Student: The target is an ATPase with chaperone activity from Burkholderiales, or possibly one domain of it: MNDSITLPASFVSLYQPEGRTRPELPLREIAERHELCEDMAQMLAEPARALPLALGITEADVLERMHAVAGADDTGLSPAEATWVVRRLAELLGWPDPGA

The starting binder is an antibody Fv: VH: EVQLVESGGGLVQPGGSLRLSCAASGFSFRRYNMNWVRQAPGKGLEWVGEIKNFIGSSTTHYAESVKGRFTISRDDSKNSLYLQMNSLKTEDTAVYYCARLKKSFIVSNKKERHKSPWGQGTTVTVSS VL: DIVMTQTPLSLSVTPGQPASISCKSSQSLIDILLKNNLNWVLQKPGQSPQRLIYEASNRASGVPDRFSGSGSGTDFTLKISRVEAEDVGVYYCMQDYGPPTFGQGTKLEIK

Predicted complex (target, then binder):
């Protein structure tokens, strides 16, 4: 069971209530949310690579734009999920983690 | 293979009602916004409305010409899109298409997210 | 709603000659990712519509390279470098920046 769960601890922690170590959602549902968030991060990588040169802006500025995309109402992501997407995107690109 | 198949068209009198269906296959239906588009005889394409994917909470938007009369719904468990048309007018006479028009932000496969399938259409005639 | 305006509404073209269709939107279609959310759709006689161009300039799969799209913001153009008999039909621009809307259509005929 535990070895069949390949979720990053950083993602699972999004569903842990304040002061608790156990997530509020079944791991299957968390895995579905993770797949959606990972897919979004992967999709954003190509446009994110293009923006620093196209606009003359920093990697941090690009990540702020991507946070606006991930947090848009029609994505249906929670604020915590949108932040995770952007931090994952930074990781995929080799850019500084915006949450650090 | 991606397919969209409309059904439910027919002849109806002004003031009547009709429900159209669209069966989807070959793609992850719930991840896409879906649209109805119509075409009156000899006229251009007119967007009718949109229903968001499950991430967008299946919210709907409508063209002004149909607001309050038409309702779009979906059943993701059956891969089906619906158009309930009430208070029909003669100007609603058209071929009705279901279509996937907008790319999905939650589909990472580039070839798949940029596909834009259309059905073959179903004809609605509103005539006394 | 975003209003899409096409010109001309009708074209009659000698085979082998170029054709050009203009589309204007009531607001910019450039999104935060710098993509132009403008599509070109062709409906051949007796057929369902099919997409030719997405994001203003990208050809959809299977679309011949004689079709090209250009423009940005509010002004867009579809060009056919050498019109062939199979290109007959009605061409629509469509925005997918917000809820989709179509231009009026441009009917292309061979003379």
């Amino acid at each position: 069971m535990n070895d069949s769960i390949t979720l990053p601890a950083s993602f699972v922690s999004l569903y842990q209530p304040e002061g608790r170590t156990r997530p509020e959602l079944p791991l299957r549902e968390i895995a579905e949310r993770h797949e959606l968030c990972e897919d979004m991060a992967q999709m954003l990588a190509e446009p994110a690579r293009a923006l620093p040169l196209a606009l003359g802006i920093t990697e941090a500025d690009v990540l702020e734009r991507m946070h606006a995309v991930a947090g848009a109402d029609d994505t249906g992501l929670s604020p915590a999920e949108a932040t995770w997407v952007v931090r994952r995107l930074a990781e995929l690109l080799g850019w500084p983690d915006p949450g650090a | 293979e991606v397919q969209l198949v409309e059904s439910g068209g027919g002849l109806v009198q002004p003031g009547g009602s009709l429900r159209l269906s669209c069966a989807a296959s070959g793609f992850s239906f719930r991840r896409y916004n879906m649209n109805w588009v119509r075409q009156a005889p000899g006229k251009g394409l007119e967007w009718v409305g949109e229903i968001k994917n499950f991430i967008g909470s299946s919210t709907t938007h409508y063209a002004e010409s149909v607001k309050g009369r038409f309702t779009i719904s979906r059943d993701d468990s059956k891969n089906s899109l619906y158009l309930q048309m009430n208070s029909l007018k003669t100007e609603d006479t058209a071929v009705y298409y279901c279509a996937r028009l907008k790319k999905s932000f939650i589909v990472s496969n580039k070839k798949e997210r940029h596909k834009s399938p259309w059905g073959q259409g179903t004809t609605v005639t509103v005539s006394s | 709603d975003i209003v899409m305006t096409q010109t001309p509404l009708s074209l009659s073209v000698t085979p082998g000659q170029p054709a050009s269709i203009s589309c204007k939107s009531s607001q910019s279609l450039i999104d935060i990712l710098l993509k132009n959310n403008l599509n070109w759709v062709l409906q051949k006689p007796g057929q369902s519509p099919q997409r030719l161009i997405y994001e203003a300039s990208n050809r959809a799969s299977g679309v011949p390279d004689r079709f090209s799209g250009s423009g940005s913001g509010t002004d867009f153009t579809l060009k056919i470098s050498r019109v062939e008999a199979e290109d007959v039909g009605v061409y629509y621009c469509m925005q997918d920046y917000g809820p989709p809307t179509f231009g009026q259509g441009t009917k292309l005929e061979i003379k």

Where do they meet?

Tutor: On a mostly helical site. The target offers an acidic stretch at E32, E35 and D39, a hydrophobic surface including L36, M40, M43, M66 and V69, and a loop at G76 and L77. Every structure and binding verdict here is predicted from a modeled interface, not measured. Binder residues are marked heavy or light, with sequential numbering along each chain; the others are the target's.

Student: With the starting design as the current lead, should heavy R30K and heavy K52H go into affinity maturation?

Tutor: They are optional; predicted binding is about the same. Heavy R30 in CDR-H1 forms a salt bridge with target E32, and heavy K52 in CDR-H2 forms one with D74. The new lysine finds no lasting partner and the histidine only grazes D74, so both bridges appear dispensable here. The lead stays.

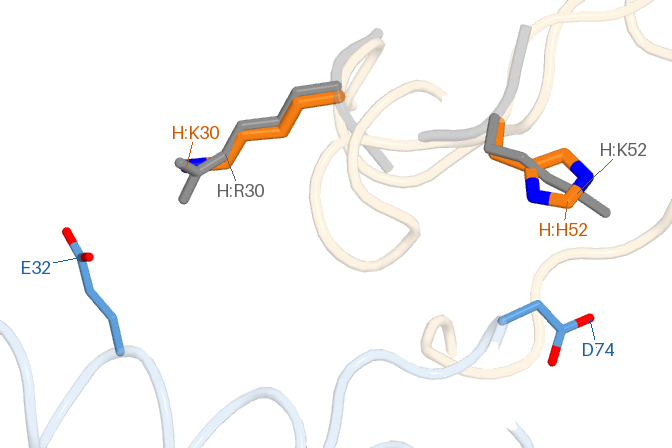
Heavy R30K and K52H beside target E32 and D74, with old side chains gray, new ones orange and target residues blue. Dashes in these pictures mark polar contacts in a single prediction; the discussion ignores those that don't recur across predictions.

Student: Are heavy I55Y and light L33W bad news for binding?

Tutor: Yes, predicted binding is far worse. In the lead, heavy I55 rests against target T75 and G76, while light L33 in CDR-L1 nestles among P47, M66 and V69. The variant cannot be placed reliably. Bulky rings may crowd these spots, but either mutation could be responsible.

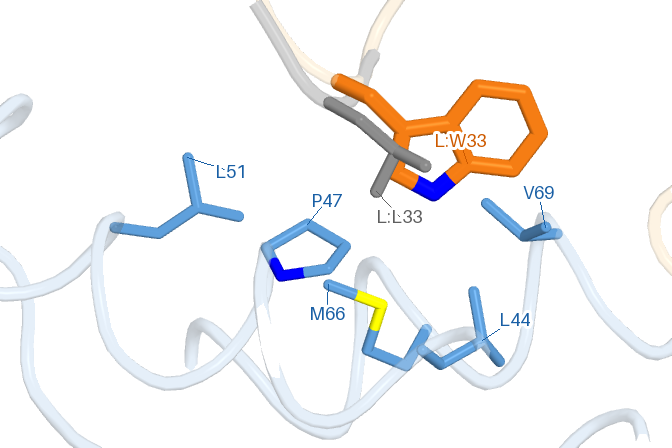
Light L33W, overlaid on the earlier pose, near target P47, M66 and V69.

Student: Following heavy R113Q and light L33D, how does the binder compare with the current lead?

Tutor: It is predicted to bind far worse. Heavy R113 in CDR-H3 lies against target M43, and light L33 has nonpolar partners. With no dependable pose, the new contacts are unknown. Burying an aspartate's charge among those partners is a plausible cost, though the pair does not isolate it.

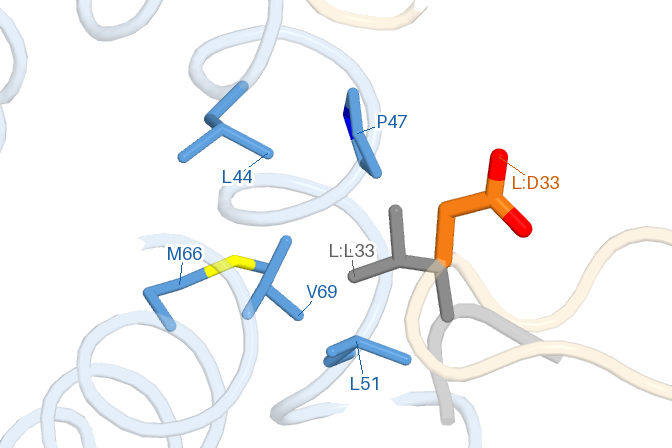
Light L33D, overlaid on the earlier pose, near target P47, M66 and V69.

Student: Should heavy R30S and heavy R31N go forward?

Tutor: No; they are predicted to undermine binding severely. In the lead, heavy R30 pairs with target E32, while heavy R31 pairs with E35 and D39 and touches L36. The variant has no trustworthy pose, but removing both positive charges probably leaves CDR-H1 poorly matched to this acidic stretch.

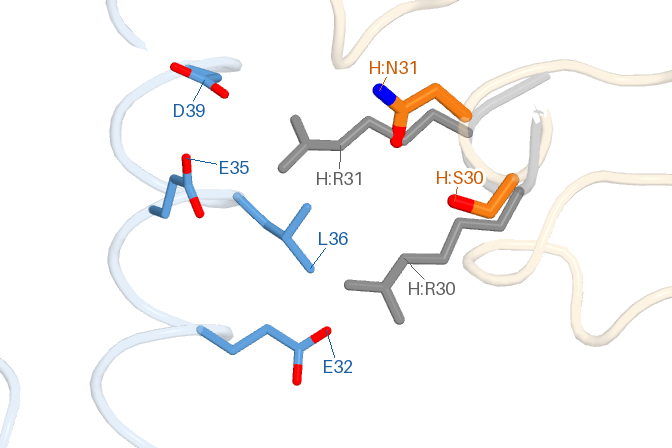
Heavy R30S and R31N, overlaid on the earlier pose, near target E32, E35, L36 and D39.

Student: Do heavy F105Y and heavy I106F spell trouble?

Tutor: No, predicted binding is far better, and this variant becomes the current lead. In CDR-H3, heavy I106 reaches only target L36, whereas phenylalanine spans L36, M40, T75 and L77. Heavy Y105 keeps the contact with M43 and adds M40. Nearby, heavy I55 gains L77, while heavy S108 eases away from D39. The rings seem to fill the hydrophobic surface more completely, although the credit belongs to the pair.

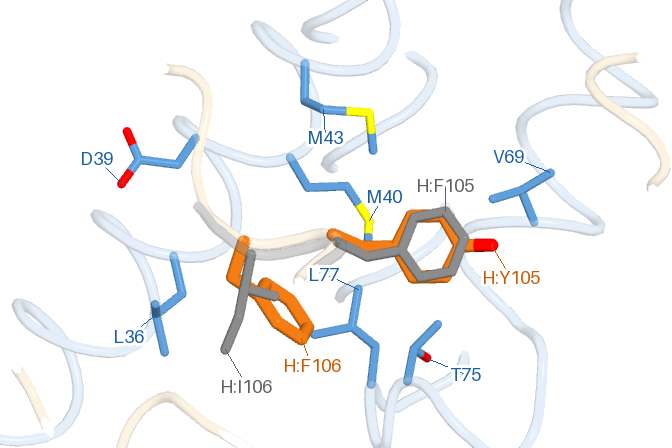
Heavy F105Y and I106F among target L36, M40, M43, T75 and L77.

Student: How does a variant with heavy R31Y and heavy S108Y compare with that lead?

Tutor: Its predicted binding is far worse. Heavy Y31 still touches target L36 but gives up the salt bridges to E35 and D39. Heavy Y108 settles against Q42 and M43, which serine only brushes, and heavy F54 loses E32. Lost charge pairing and added bulk may both contribute; their effects cannot be separated here.

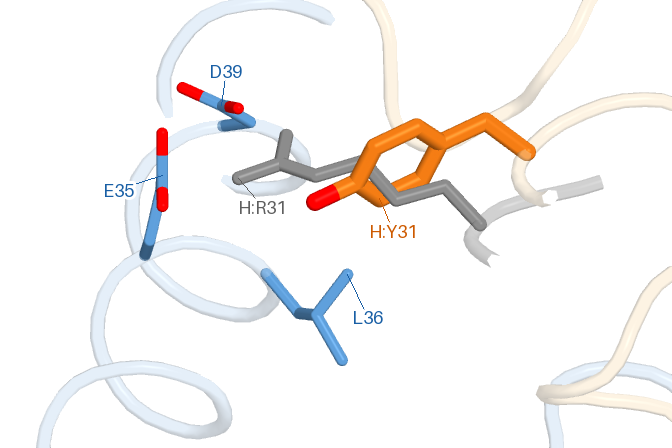
Heavy R31Y beside target E35, L36 and D39.

Student: Do heavy I55V and light L33I belong in affinity maturation?

Tutor: They are optional; modeled binding seems unaffected, so the lead stands. The shorter heavy V55 keeps target L36 and G76 but lets go of R33 and L77. Light I33 keeps P47 and M66 and trades V69 for L51, while heavy S108 regains D39. Both mutated positions appear to tolerate modest aliphatic changes.

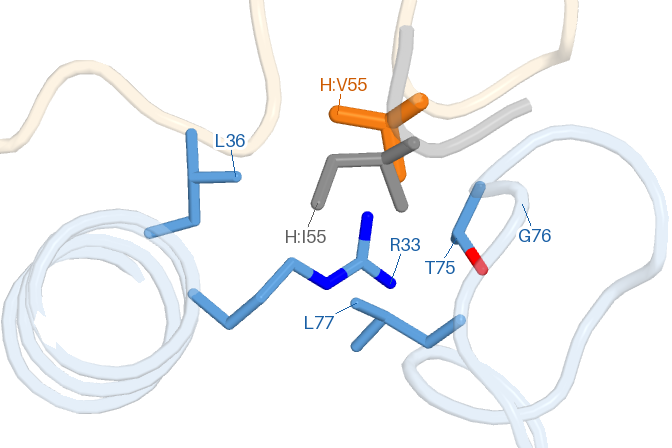
Heavy I55V beside target R33, L36, G76 and L77.

Student: Are heavy F54M and heavy F106Q bad news?

Tutor: Yes, binding is predicted to weaken. Heavy F54 in CDR-H2 lies against target E32 and L36, but methionine holds no stable contact in this variant. Heavy Q106 keeps L36 and hydrogen-bonds to the T75 backbone, yet loses M40 and L77; heavy I55 also loses L77. The hydrogen bond apparently does not repay the lost packing.

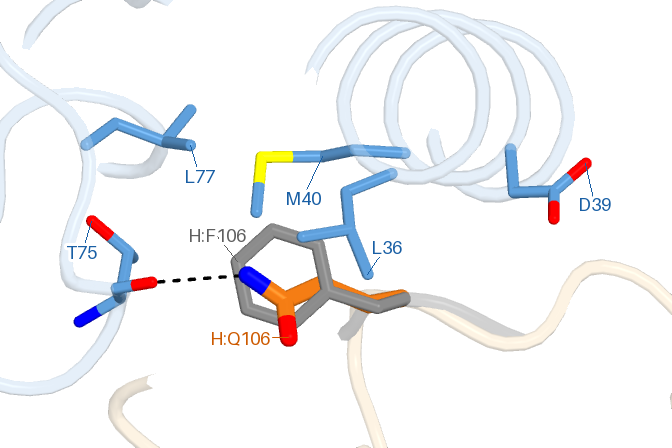
Heavy F106Q among target L36, M40, T75 and L77.

Student: After heavy K52Y and heavy F106Y, where does the binder stand against the current lead?

Tutor: It is expected to bind worse. Heavy Y52 touches target D74, as the lysine does. Heavy Y106 retains L36, M40 and L77 and hydrogen-bonds to the T75 backbone. Heavy S108 gains Q42, while heavy I55 loses L77. These contacts do not clearly explain the drop, though a polar hydroxyl may sit poorly at heavy 106.

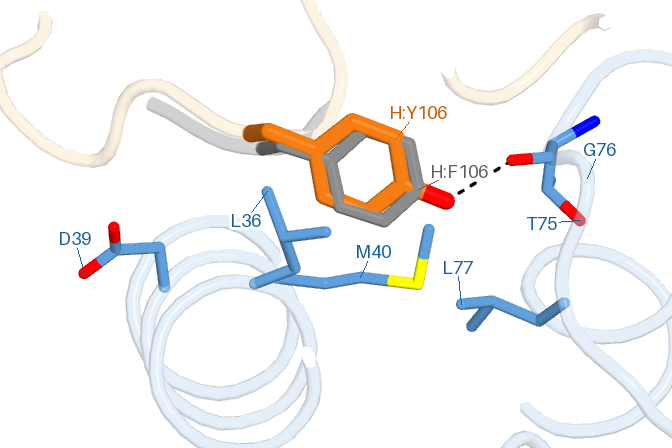
Heavy F106Y among target L36, M40, T75 and L77.

Student: Should heavy R31V and heavy Y105F be taken forward?

Tutor: They are optional; predicted binding is comparable, and the lead is unchanged. Heavy V31 loses the bridges to target E35 and D39 and only skims L36. Heavy F105 keeps M40 and M43 and adds V69, while heavy I55 loses L77. So neither the arginine nor the tyrosine hydroxyl looks essential, although a gain from one mutation could mask a loss from the other.

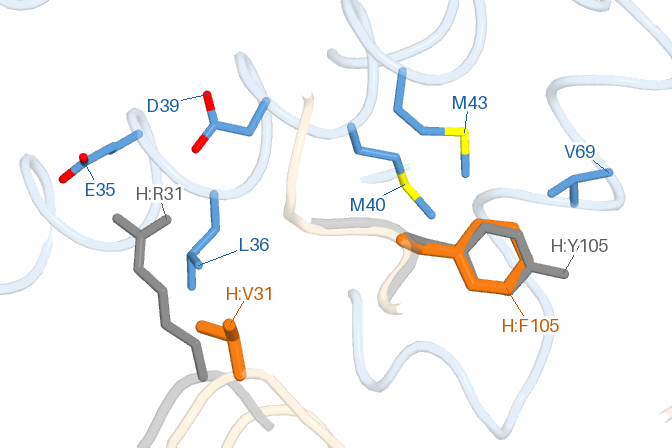
Heavy R31V and Y105F with target E35, L36, D39, M40, M43 and V69.

Student: Do heavy I55V and heavy S108R hurt binding?

Tutor: No, they are predicted to help, and this variant becomes the current lead. Where serine makes only glancing contact, heavy R108 lies along target D39 and Q42 and forms a salt bridge with D39. Heavy V55 again keeps L36 and G76 while losing R33 and L77. Since that valine also appears in a neutral variant, the new charge pair is the likelier cause.

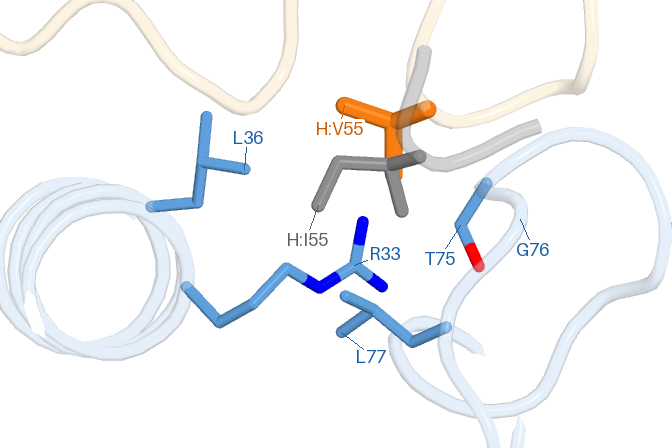
Heavy I55V beside target R33, L36, G76 and L77.

Student: Following heavy Y105I and heavy V107E, how does binding compare?

Tutor: It is predicted to be similar, so neither is adopted. Heavy I105 keeps target M40 and M43 and exchanges V69 for T75, suggesting that a nonaromatic hydrophobe can serve here. Heavy 107 hardly reaches M43 as either valine or glutamate, which may be why it accepts a charge.

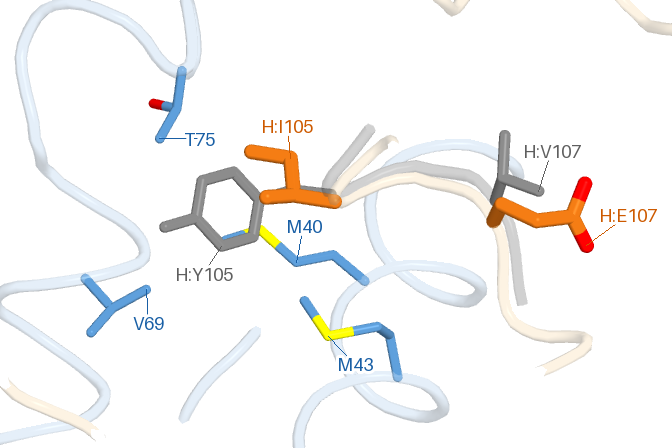
Heavy Y105I and V107E near target M40, M43, V69 and T75.

Student: Should heavy F106Y and heavy R108S enter affinity maturation?

Tutor: No; they reduce predicted binding. Heavy S108 gives up the salt bridge to target D39 and most of the contact with Q42. Heavy Y106 keeps L36, M40 and L77 and again bonds to the T75 backbone, while heavy R31 gains packing against E35. The lost bridge, the added hydroxyl or both could account for the decline.

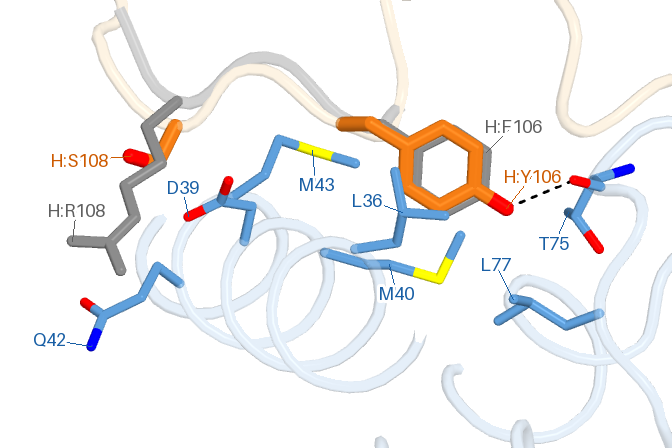
Heavy F106Y and R108S with target L36, D39, M40, Q42, T75 and L77.

Student: Are heavy G56N and heavy R113G bad news?

Tutor: They are neither good nor bad for predicted binding, and the lead stays. Heavy G56 only grazes target T75 and G76, whereas asparagine touches D74 and G76 and hydrogen-bonds to the D74 backbone. Heavy G113 loses the arginine's contact with M43, and heavy Y105 loses M43 too. The changes may cancel, or each may matter little.

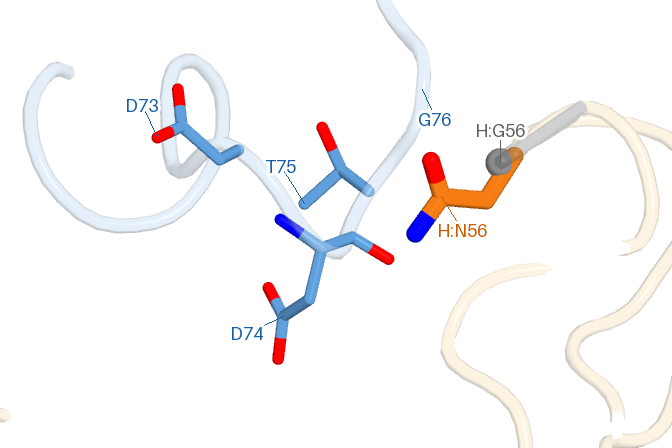
Heavy G56N beside target D74, T75 and G76.

Student: With heavy Y105N and heavy F106K, how does the binder fare against the current lead?

Tutor: Far worse, by prediction. Heavy N105 keeps target M40 but loses M43 and V69. Heavy K106 still reaches L36 and M40 and bonds to the T75 backbone, but loses L77. The salt bridge from heavy K110 to E46 also disappears. Replacing both rings with polar side chains probably strips away the hydrophobic center of the interface.

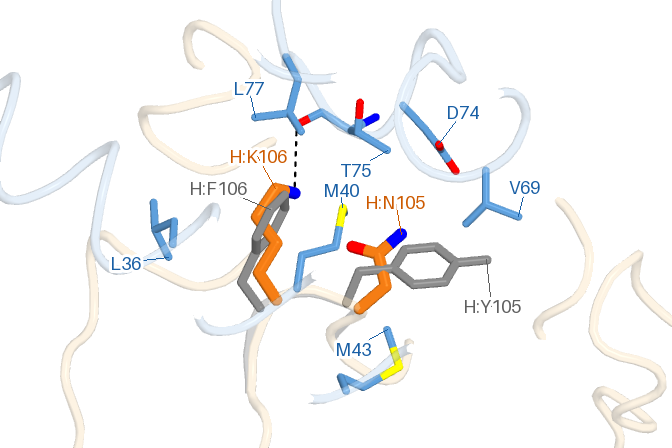
Heavy Y105N and F106K among target L36, M40, M43, V69, T75 and L77.

Student: Should heavy F54M and light I32L go forward?

Tutor: Yes; they boost predicted binding, and this variant becomes the current lead. Light L32 preserves the packing and backbone hydrogen bond with target R65 and extends to A68 and V69, while light L33 shifts from V69 to L44. Heavy M54 here retains E32 and L36, heavy V55 gains L77, and heavy R31 adds packing against E35. Leucine's shape may suit that helical surface better, but neither mutation is tested alone.

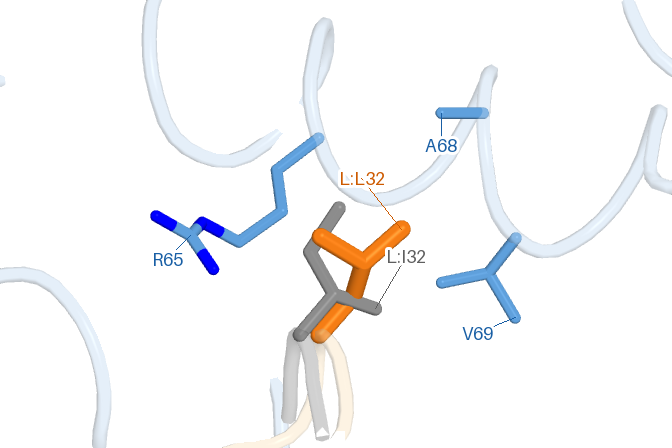
Light I32L beside target R65, A68 and V69.

Student: Which design ranks best overall?

Tutor: That lead, which is predicted to bind far better than the start. It carries heavy F54M, I55V, F105Y, I106F and S108R, plus light I32L: VH: EVQLVESGGGLVQPGGSLRLSCAASGFSFRRYNMNWVRQAPGKGLEWVGEIKNMVGSSTTHYAESVKGRFTISRDDSKNSLYLQMNSLKTEDTAVYYCARLKKSYFVRNKKERHKSPWGQGTTVTVSS VL: DIVMTQTPLSLSVTPGQPASISCKSSQSLIDLLLKNNLNWVLQKPGQSPQRLIYEASNRASGVPDRFSGSGSGTDFTLKISRVEAEDVGVYYCMQDYGPPTFGQGTKLEIK

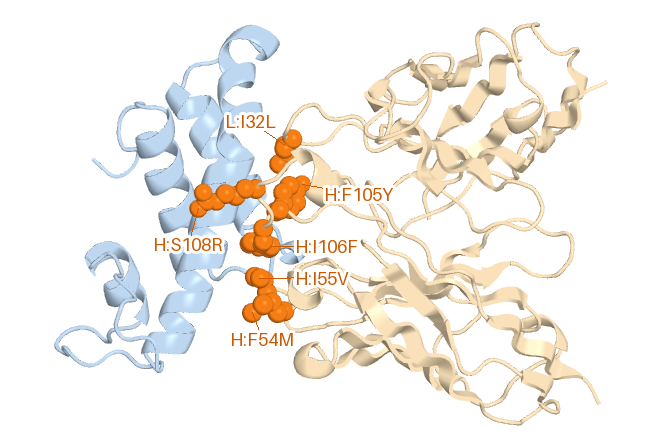
The whole final complex, with the target pale blue, the binder pale orange and side chains that differ from the start as orange spheres.

Student: What does this target want from a binder?

Tutor: The predictions favor a hydrophobic center flanked by positive charges, though paired mutations make each assignment an inference. At the center, they favor phenylalanine at heavy 106 against target L36, M40 and L77, and tyrosine, phenylalanine or isoleucine at heavy 105 over M40 and M43. Leucines at light 32 to 34 cover the adjoining nonpolar surface, and valine or isoleucine suits heavy 55 beside G76.

For the acidic stretch, they favor arginine at heavy 108 facing target D39, with arginine kept at heavy 30, heavy 31 or both. They disfavor variants with polar groups at heavy 106, even when these gain a hydrogen bond, and variants with tryptophan or aspartate at light 33, tyrosines at both heavy 31 and 108, or neither CDR-H1 arginine.